# Swaps in a minibinder against an Aspergillus protein

The target is the translationally-controlled tumor protein homolog from Aspergillus.

Target sequence: MIIYTDIISGDEVLADTYNIKTVDGVLYECDCRKYLKKANEDFELEGANPSAEGGDDDAGGEGEAVMVHDIEDQFRMNWLKTEEGLKPSKDAFKSHLKTYMKKVLTKLTEKGAPQETIDEFKKGAPAAVKKILANYDNYDVLMGQSMDGDAMHILIDFREDGVTPYATLWKHGLEEMKV

Starting binder sequence: GRRRRRREEYEEFLIDKLARRFLKVRRAYREGRSPEKEEIFERLVELLRRMSGRDLSVEEYARLDPEEIREILREIGVERFERLFDRIAYEVLQ

In silico complex, binder last:
């Protein structure tokens, strides 16, 4: 089994148990699945009373059940939210991407990645950034467990069937770990 | 003020996003290639009938103008419809 870790934060964010497709040479896409999970073991949820907002979606447990993404749950990810509870603005996301691209390139160089790998990233990243920014309204944003603001922003949207979520990750922002 | 304007814009974004999901499921219904997606669409229509009080048939929703879909979602509120949308999809696709 291969686990993929964020080269900046070290967070585990993907595994080869997902059906991973390479897109534009620089992105990974994988289909996700939403399922019901009981929000029962977290004392923060107890104190916050998770039933106060929409916990009536109960799957029949004693605690409120919520729909979660499999990748979110497996890797303990967090939705990125502003103080207002909204996803980051397009401008904030664009600013992050500029810094992120530089950090990825620095990490690839530091670890002695083949020049072909570095060239692949440099060649494909501009078009991928442009496409992502053009579609930013469609995305929700996940962060790895550490919530490292410099690390990858993982993008969640729905496939053309309207019901299958999928995640988009930067291929060159990941390192493989055999387990 | 400014924070209220941003919240209102975000709510319209959520309406548009949910409408696009609904219309994608509707397209799958109209193409007739996936029994699961057809069932999801039919159940979403029933949900819309109950939440909006609009007594439109499945076939009428299949032809309804996208702007009218957005207006219905605006009337009934997106949070509850989205949660029930996801639950319907989960139940049908499991």

All structures here are predictions, and the binding outcomes are computed from them rather than measured.

## Binder helices 1 and 5

Q: Is the R21→V + R83→K + R87→L candidate predicted to retain less affinity than the starting design?

A: Yes, far less, so the start remains the running best. Binder R21 lies against target F158 and hydrogen-bonds to the backbone of target G162, which a short, nonpolar valine side chain could not do. Binder R83 and R87 have little contact to lose. That makes R21 the main suspect, although the candidate cannot be placed reliably on the target and no swap is isolated.

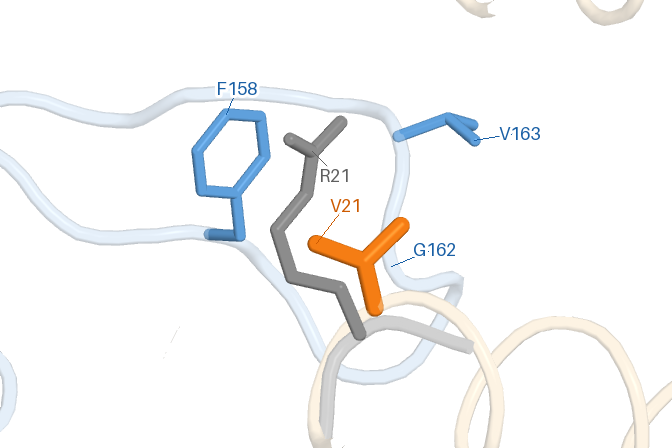
R21→V is overlaid on the earlier design's pose near target F158, G162 and V163, with the old side chain gray, the new one orange and target residues blue. Throughout, dashed lines are the polar contacts of just the one model drawn; only those that persist from model to model count as bonds in the text.

Q: In what direction, if any, would F85→W + R87→K move predicted binding?

A: Downward, and neither swap is kept. Binder F85 grazes target G162 and V163, whereas tryptophan grazes only G162. The new lysine loses the arginine's faint contact with target L36 and D58. Elsewhere, binder F13 leaves target D137 and binder R6 meets target E84. These small changes do not clearly explain the decline.

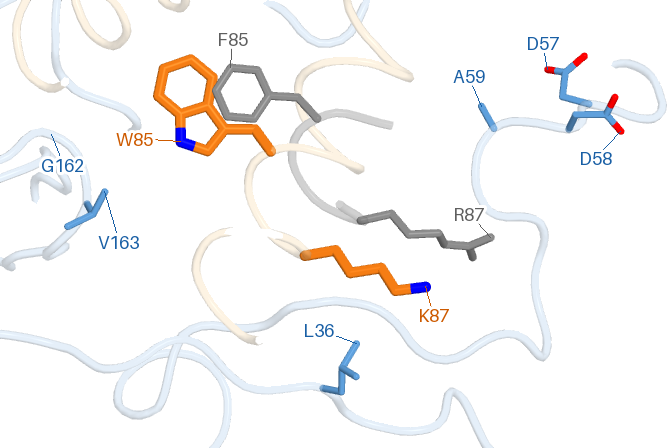
R87→K and F85→W are shown with target L36, D58, G162 and V163.

Q: Is predicted binding increased, decreased or unchanged by F13→Y + R21→Y?

A: Greatly decreased, and the running best stands. Beforehand, binder F13 rests on target K87 and D137 while binder R21 bonds to the target backbone at G162. Afterward, no dependable binding arrangement emerges. A rigid ring may be unable to reproduce the flexible arginine's bond, though this pair alone cannot assign blame.

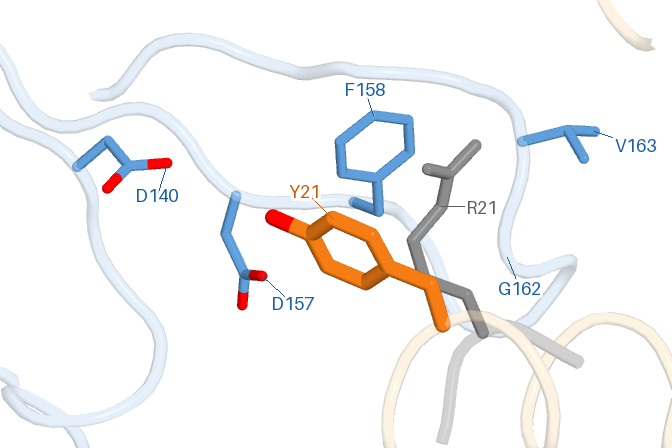
R21→Y is shown among target D140, F158, G162 and V163.

Q: Which label fits the predicted effect of K17→Y + I40→L + F85→Y: beneficial, detrimental or neutral?

A: Strongly detrimental, so all three are dropped. Binder K17 forms a salt bridge with target D140, while binder I40 and F85 only brush the target loop around V163. Tyrosine lacks the positive charge that this bridge needs. That is a plausible cause, but the candidate has no trustworthy pose in which to check it.

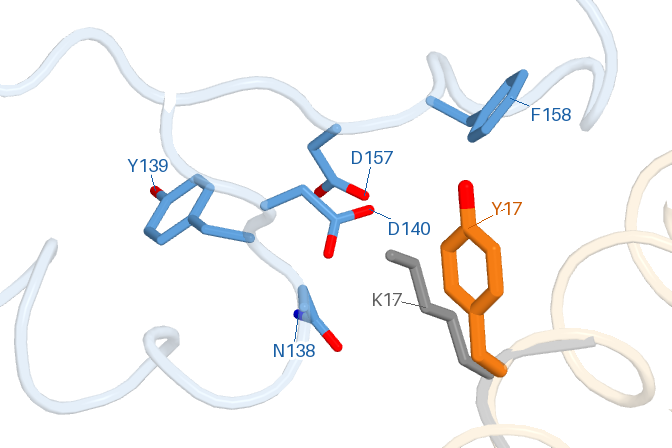
K17→Y is overlaid on the earlier design's pose beside target N138, D140 and F158.

Q: Is the D86→L + L93→F candidate expected to retain less affinity than the running best?

A: Yes, much less, and it is set aside. Binder D86 sits against target K34 and M67 and pairs its charge with the lysine. Binder L93 touches target V163. Leucine cannot keep the salt bridge, and phenylalanine may crowd the valine. Either could explain why the complex is no longer modelled with confidence.

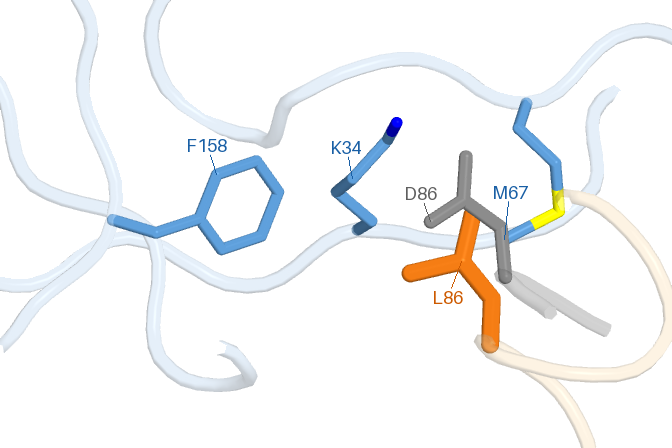
D86→L is shown with target K34, M67 and F158.

## Binder helices 1 and 2 and the target's loops

Q: Which way, if at all, would E9→A move modelled binding?

A: It stays about where it is, and the swap is not adopted here. Binder position 9, in helix 1, makes no lasting target contact as glutamate or as alanine, which fits the lack of effect.

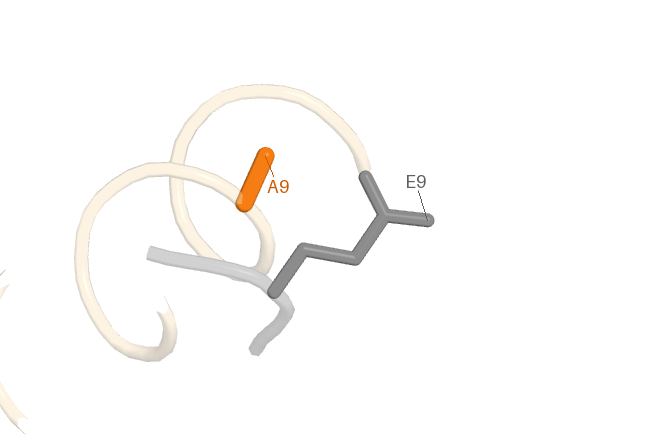
E9→A is shown with no target residue near enough to draw.

Q: How would you classify predicted binding after K24→N + K37→M: increased, decreased or unchanged?

A: Increased, and this candidate becomes the running best. Binder K24 hydrogen-bonds to the backbone of target F158 and touches target E160 and G162, whereas asparagine keeps only the E160 contact. In helix 2, binder K37 forms a salt bridge with target D161 and touches target V163, whereas methionine keeps only V163.

Since contacts are lost, they do not explain the gain. One possibility is that these lysines cost more in lost hydration and mobility than their bonds repay, but neither swap is tested alone.

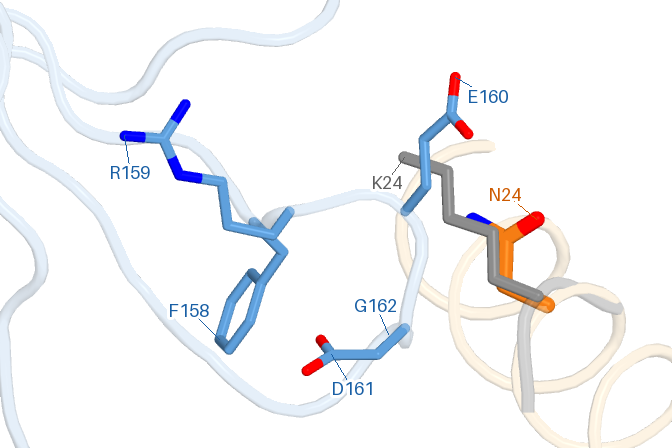
K24→N is shown along the target stretch from F158 to G162.

Q: Is R21→H predicted to be beneficial, detrimental or neutral?

A: Severely detrimental, so arginine stays. Binder R21 lies against target F158 and G162 and bonds to the glycine's backbone. With histidine, the binder finds no convincing placement. This single swap isolates the position, and the earlier candidates with valine and tyrosine agree with it. The site probably needs arginine's combination of reach, charge and hydrogen-bond donors.

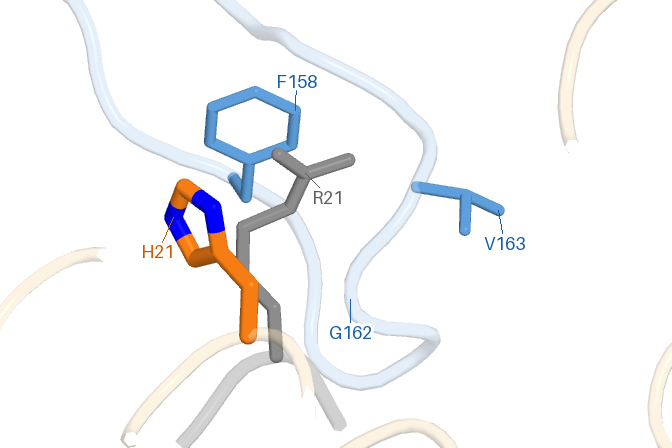
R21→H is shown with target F158, G162 and V163.

Q: Does the E9→A + F13→Y + A28→G candidate retain less predicted affinity than the running best?

A: No, it holds more, and all three swaps carry forward. Binder F13 rests on target D137. Tyrosine instead lies against target K87 and hydrogen-bonds to target D140 and the backbone of target Y139. Binder positions 9 and 28 have no steady contact before or after.

Other contacts shift too: binder R6 replaces R3 at target E84, and binder I40 replaces M37 at target V163. The added hydroxyl is an appealing explanation, since it suits this polar patch and E9→A alone changed little, but its contribution is not isolated. The result also points toward R21→Y as the problem in the earlier double-tyrosine candidate.

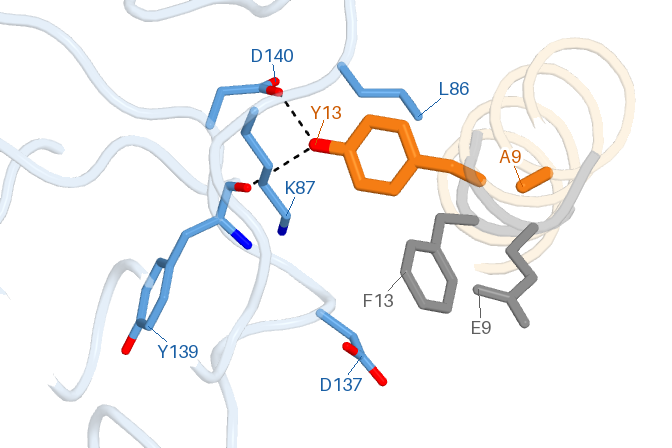
F13→Y and E9→A are shown with target L86, K87, D137, Y139 and D140.

Q: In what direction, if any, would Y10→W shift computed binding?

A: In no clear direction, so tyrosine remains. Binder Y10 covers target G85 and L86, while tryptophan contacts only L86. Either aromatic ring seems able to give this loop leucine a nonpolar surface, with no evident reward for extra size.

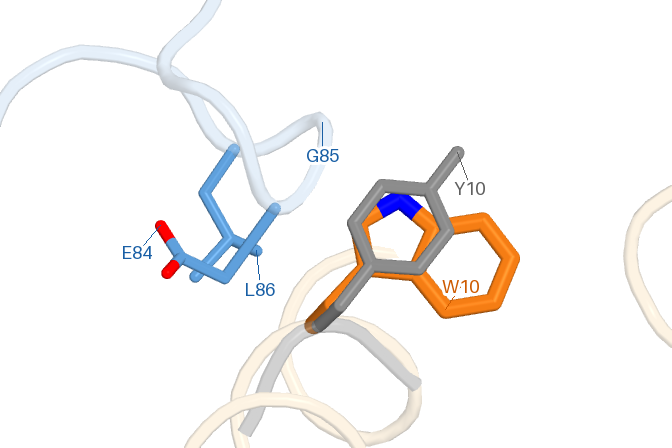
Y10→W is shown beside target E84, G85 and L86.

## Around target E160, V163 and M67

Q: Does A89→Y leave predicted binding increased, decreased or unchanged?

A: Sharply decreased, and alanine is retained. Binder A89, in helix 5, fits its methyl group against target V163. The tyrosine candidate yields no reliable complex, suggesting that the surfaces approach too closely here to admit a large ring.

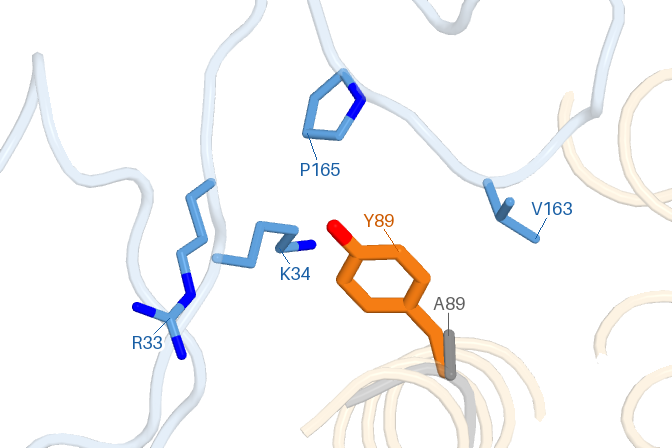
A89→Y is shown with target R33, K34, V163 and P165.

Q: Which prediction would you choose for R20→N + N24→E + R83→N: beneficial, detrimental or neutral?

A: Roughly neutral, leaving the running best in place. Binder R20 hydrogen-bonds to target N138 and forms a salt bridge with target D157, and asparagine keeps neither. Binder position 24 still touches target E160, and binder position 83 still skims target M67. Some neighboring contacts with the target's E160 to V163 loop also disappear. The bonds of R20 thus appear dispensable here, unless the other swaps compensate.

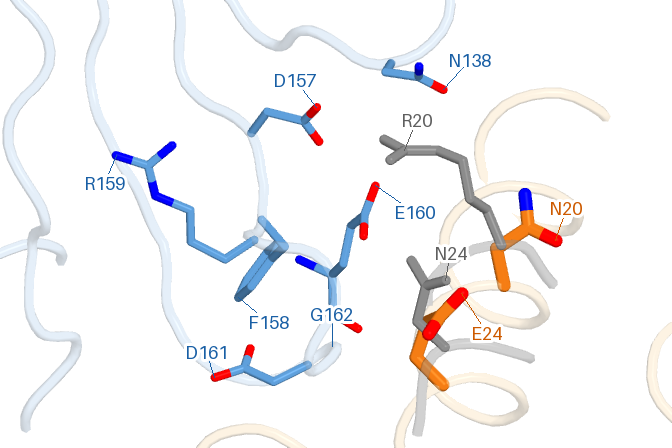
N24→E and R20→N are shown with target N138, D157 and E160.

Q: Would the R87→I candidate be expected to retain less affinity than the running best?

A: No, it retains about the same and is not taken up. Binder R87 only brushes target L36 and M67, while isoleucine settles against M67. A hydrophobic side chain suits that methionine, but the closer contact brings no clear predicted benefit.

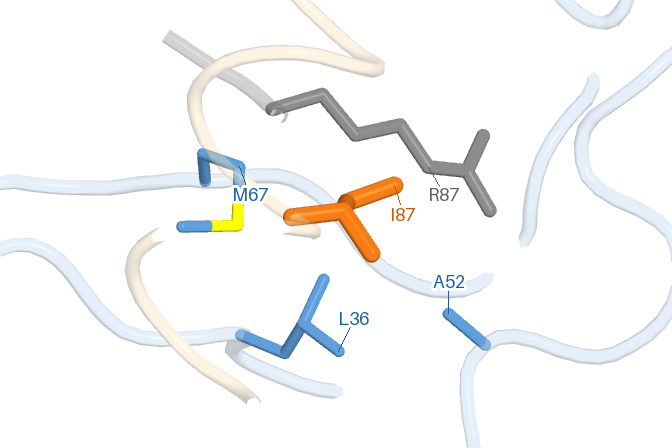
R87→I is shown with target L36, A52 and M67.

## Along binder helix 1 and across to helix 5

Q: In what direction, if any, would E11→L move predicted binding?

A: Upward by a large margin, making this the running best. Neither glutamate nor leucine at binder position 11 holds a steady target contact. The gains appear nearby, where binder R3 and Y10 meet target E84 and binder R6 meets target L86.

Leucine favors helices and may steady the start of helix 1 against this loop. Removing a negative charge may also ease the approach to an acidic target. The swap earns the credit because it is made alone, but both mechanisms are inferences.

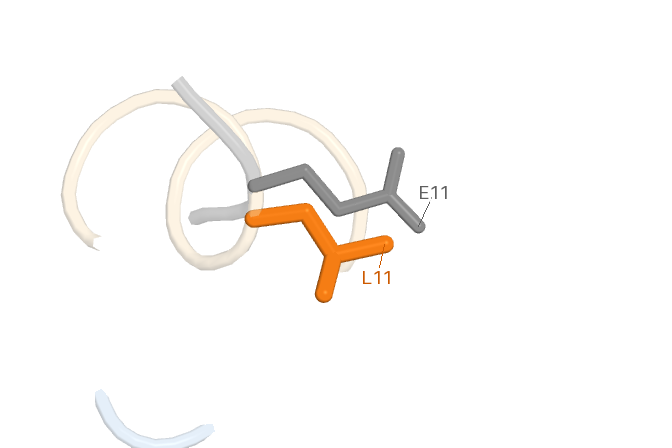
E11→L is shown without target residues, as none lies close enough.

Q: Would you class modelled binding after Y10→R + K17→Y + R20→T as increased, decreased or unchanged?

A: Greatly decreased, and the swaps are discarded. Binder Y10 lies across target E84, G85 and L86, which arginine merely grazes. Binder position 17 trades its salt bridge with target D140 for contact with target F158, and threonine at binder position 20 loses target N138. Binder R3 and R6 also lose loop contacts, and binder Y13 loses its bond to the target backbone.

Because losing R20 was tolerated earlier, the other two swaps are likelier causes. Both candidates containing K17→Y fare badly, though neither isolates it.

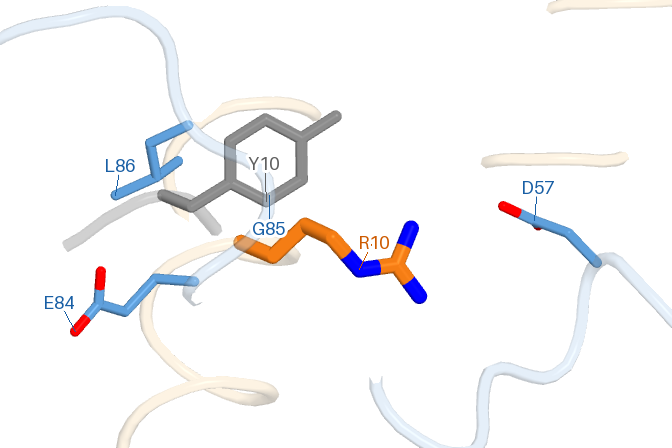
Y10→R is shown with target D57, E84, G85 and L86.

Q: Is the computed effect of R80→V + R83→H + L93→V beneficial, detrimental or neutral?

A: About neutral, so the running best is unchanged. Binder position 80 has no steady contact either way, and position 83 exchanges a faint touch on target D58 for faint touches on target L36, A65 and M67. The shorter valine at binder position 93 no longer holds target V163. Binder Y90 loses target L36 as binder R87 gains target M67. These parts of helix 5 seem to tolerate some rearrangement.

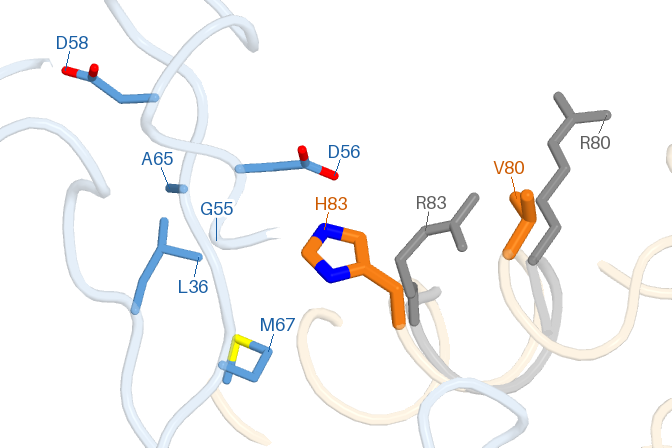
R83→H and R80→V are shown with target L36, D58, A65 and M67.

Q: Is the R3→E + A9→I + R20→H candidate predicted to retain less affinity than the running best?

A: Yes, far less, and it is not kept. Binder R3 touches target E84, but glutamate does not, perhaps because like charges repel. Isoleucine at binder position 9 presses on target L86, which alanine hardly reaches, and may displace neighboring binder Y10, which loses target E84 and G85. Histidine at binder position 20 gives up the hydrogen bond to target N138. A disturbed fit at the E84 loop is plausible, but the swaps cannot be separated.

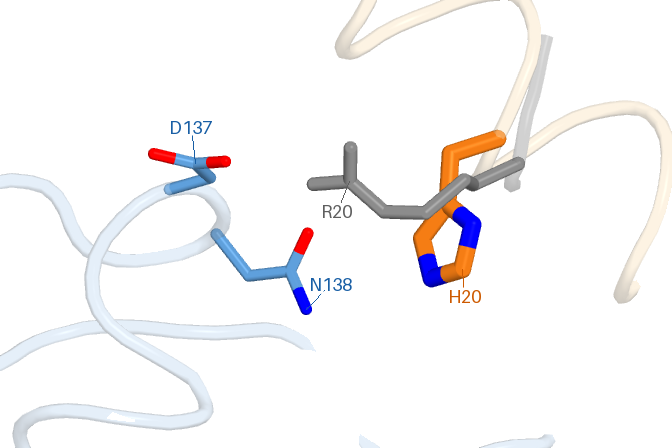
R20→H is shown beside target D137 and N138.

Q: Which way, if at all, would Y13→R + N24→Y move expected binding?

A: It stays roughly put, and neither swap is adopted. Like tyrosine, arginine at binder position 13 touches target K87 and bonds to the backbone of target Y139. It forms a salt bridge with target D140, but its positive charge near K87 may offset that. Tyrosine at binder position 24 extends the contact from target E160 to D161 and G162, with no net gain for the pair.

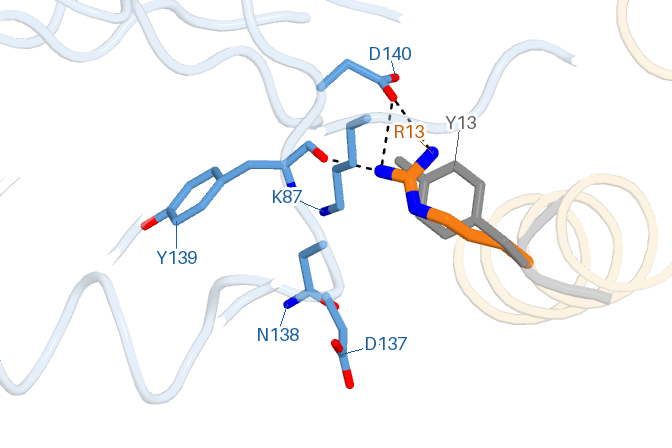
Y13→R is shown with target K87, Y139 and D140.

## The whole interface

The best design overall is the E11→L candidate, which carries E9→A + E11→L + F13→Y + K24→N + A28→G + K37→M. Its interface is confidently modelled, and it is predicted to bind far better than the start.

Final binder sequence: GRRRRRREAYLEYLIDKLARRFLNVRRGYREGRSPEMEEIFERLVELLRRMSGRDLSVEEYARLDPEEIREILREIGVERFERLFDRIAYEVLQ

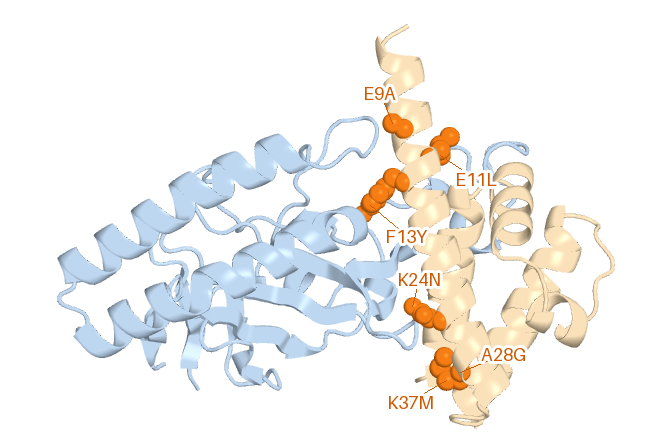
The final complex is shown with the target pale blue, the binder pale orange and side chains that differ from the start as orange spheres.

The predictions favor a binder whose helix 1 offers R21 to target F158 and the G162 backbone, a positive K17 to target D140, and a long hydrogen-bond donor such as Y13 to target Y139 and D140. Near the target's E84 to L86 loop, they favor an aromatic ring at binder position 10 and leucine over glutamate at 11, and perhaps arginine at 3 and a small residue at 9. Binder N24 and M37 are preferred, as a pair, to lysines.

On helix 5, the favored design sets a small A89 against target V163, an acidic D86 against target K34, and an aromatic Y90 on target Y35, L36 and M67. Binder positions 80, 83 and 87 appear more forgiving.

The predictions argue most clearly against replacing binder R21 or putting a bulky ring at position 89. With less certainty, because those swaps come in groups, they also argue against removing the charge of binder K17 or D86, losing the ring at position 10, or placing an acid opposite target E84.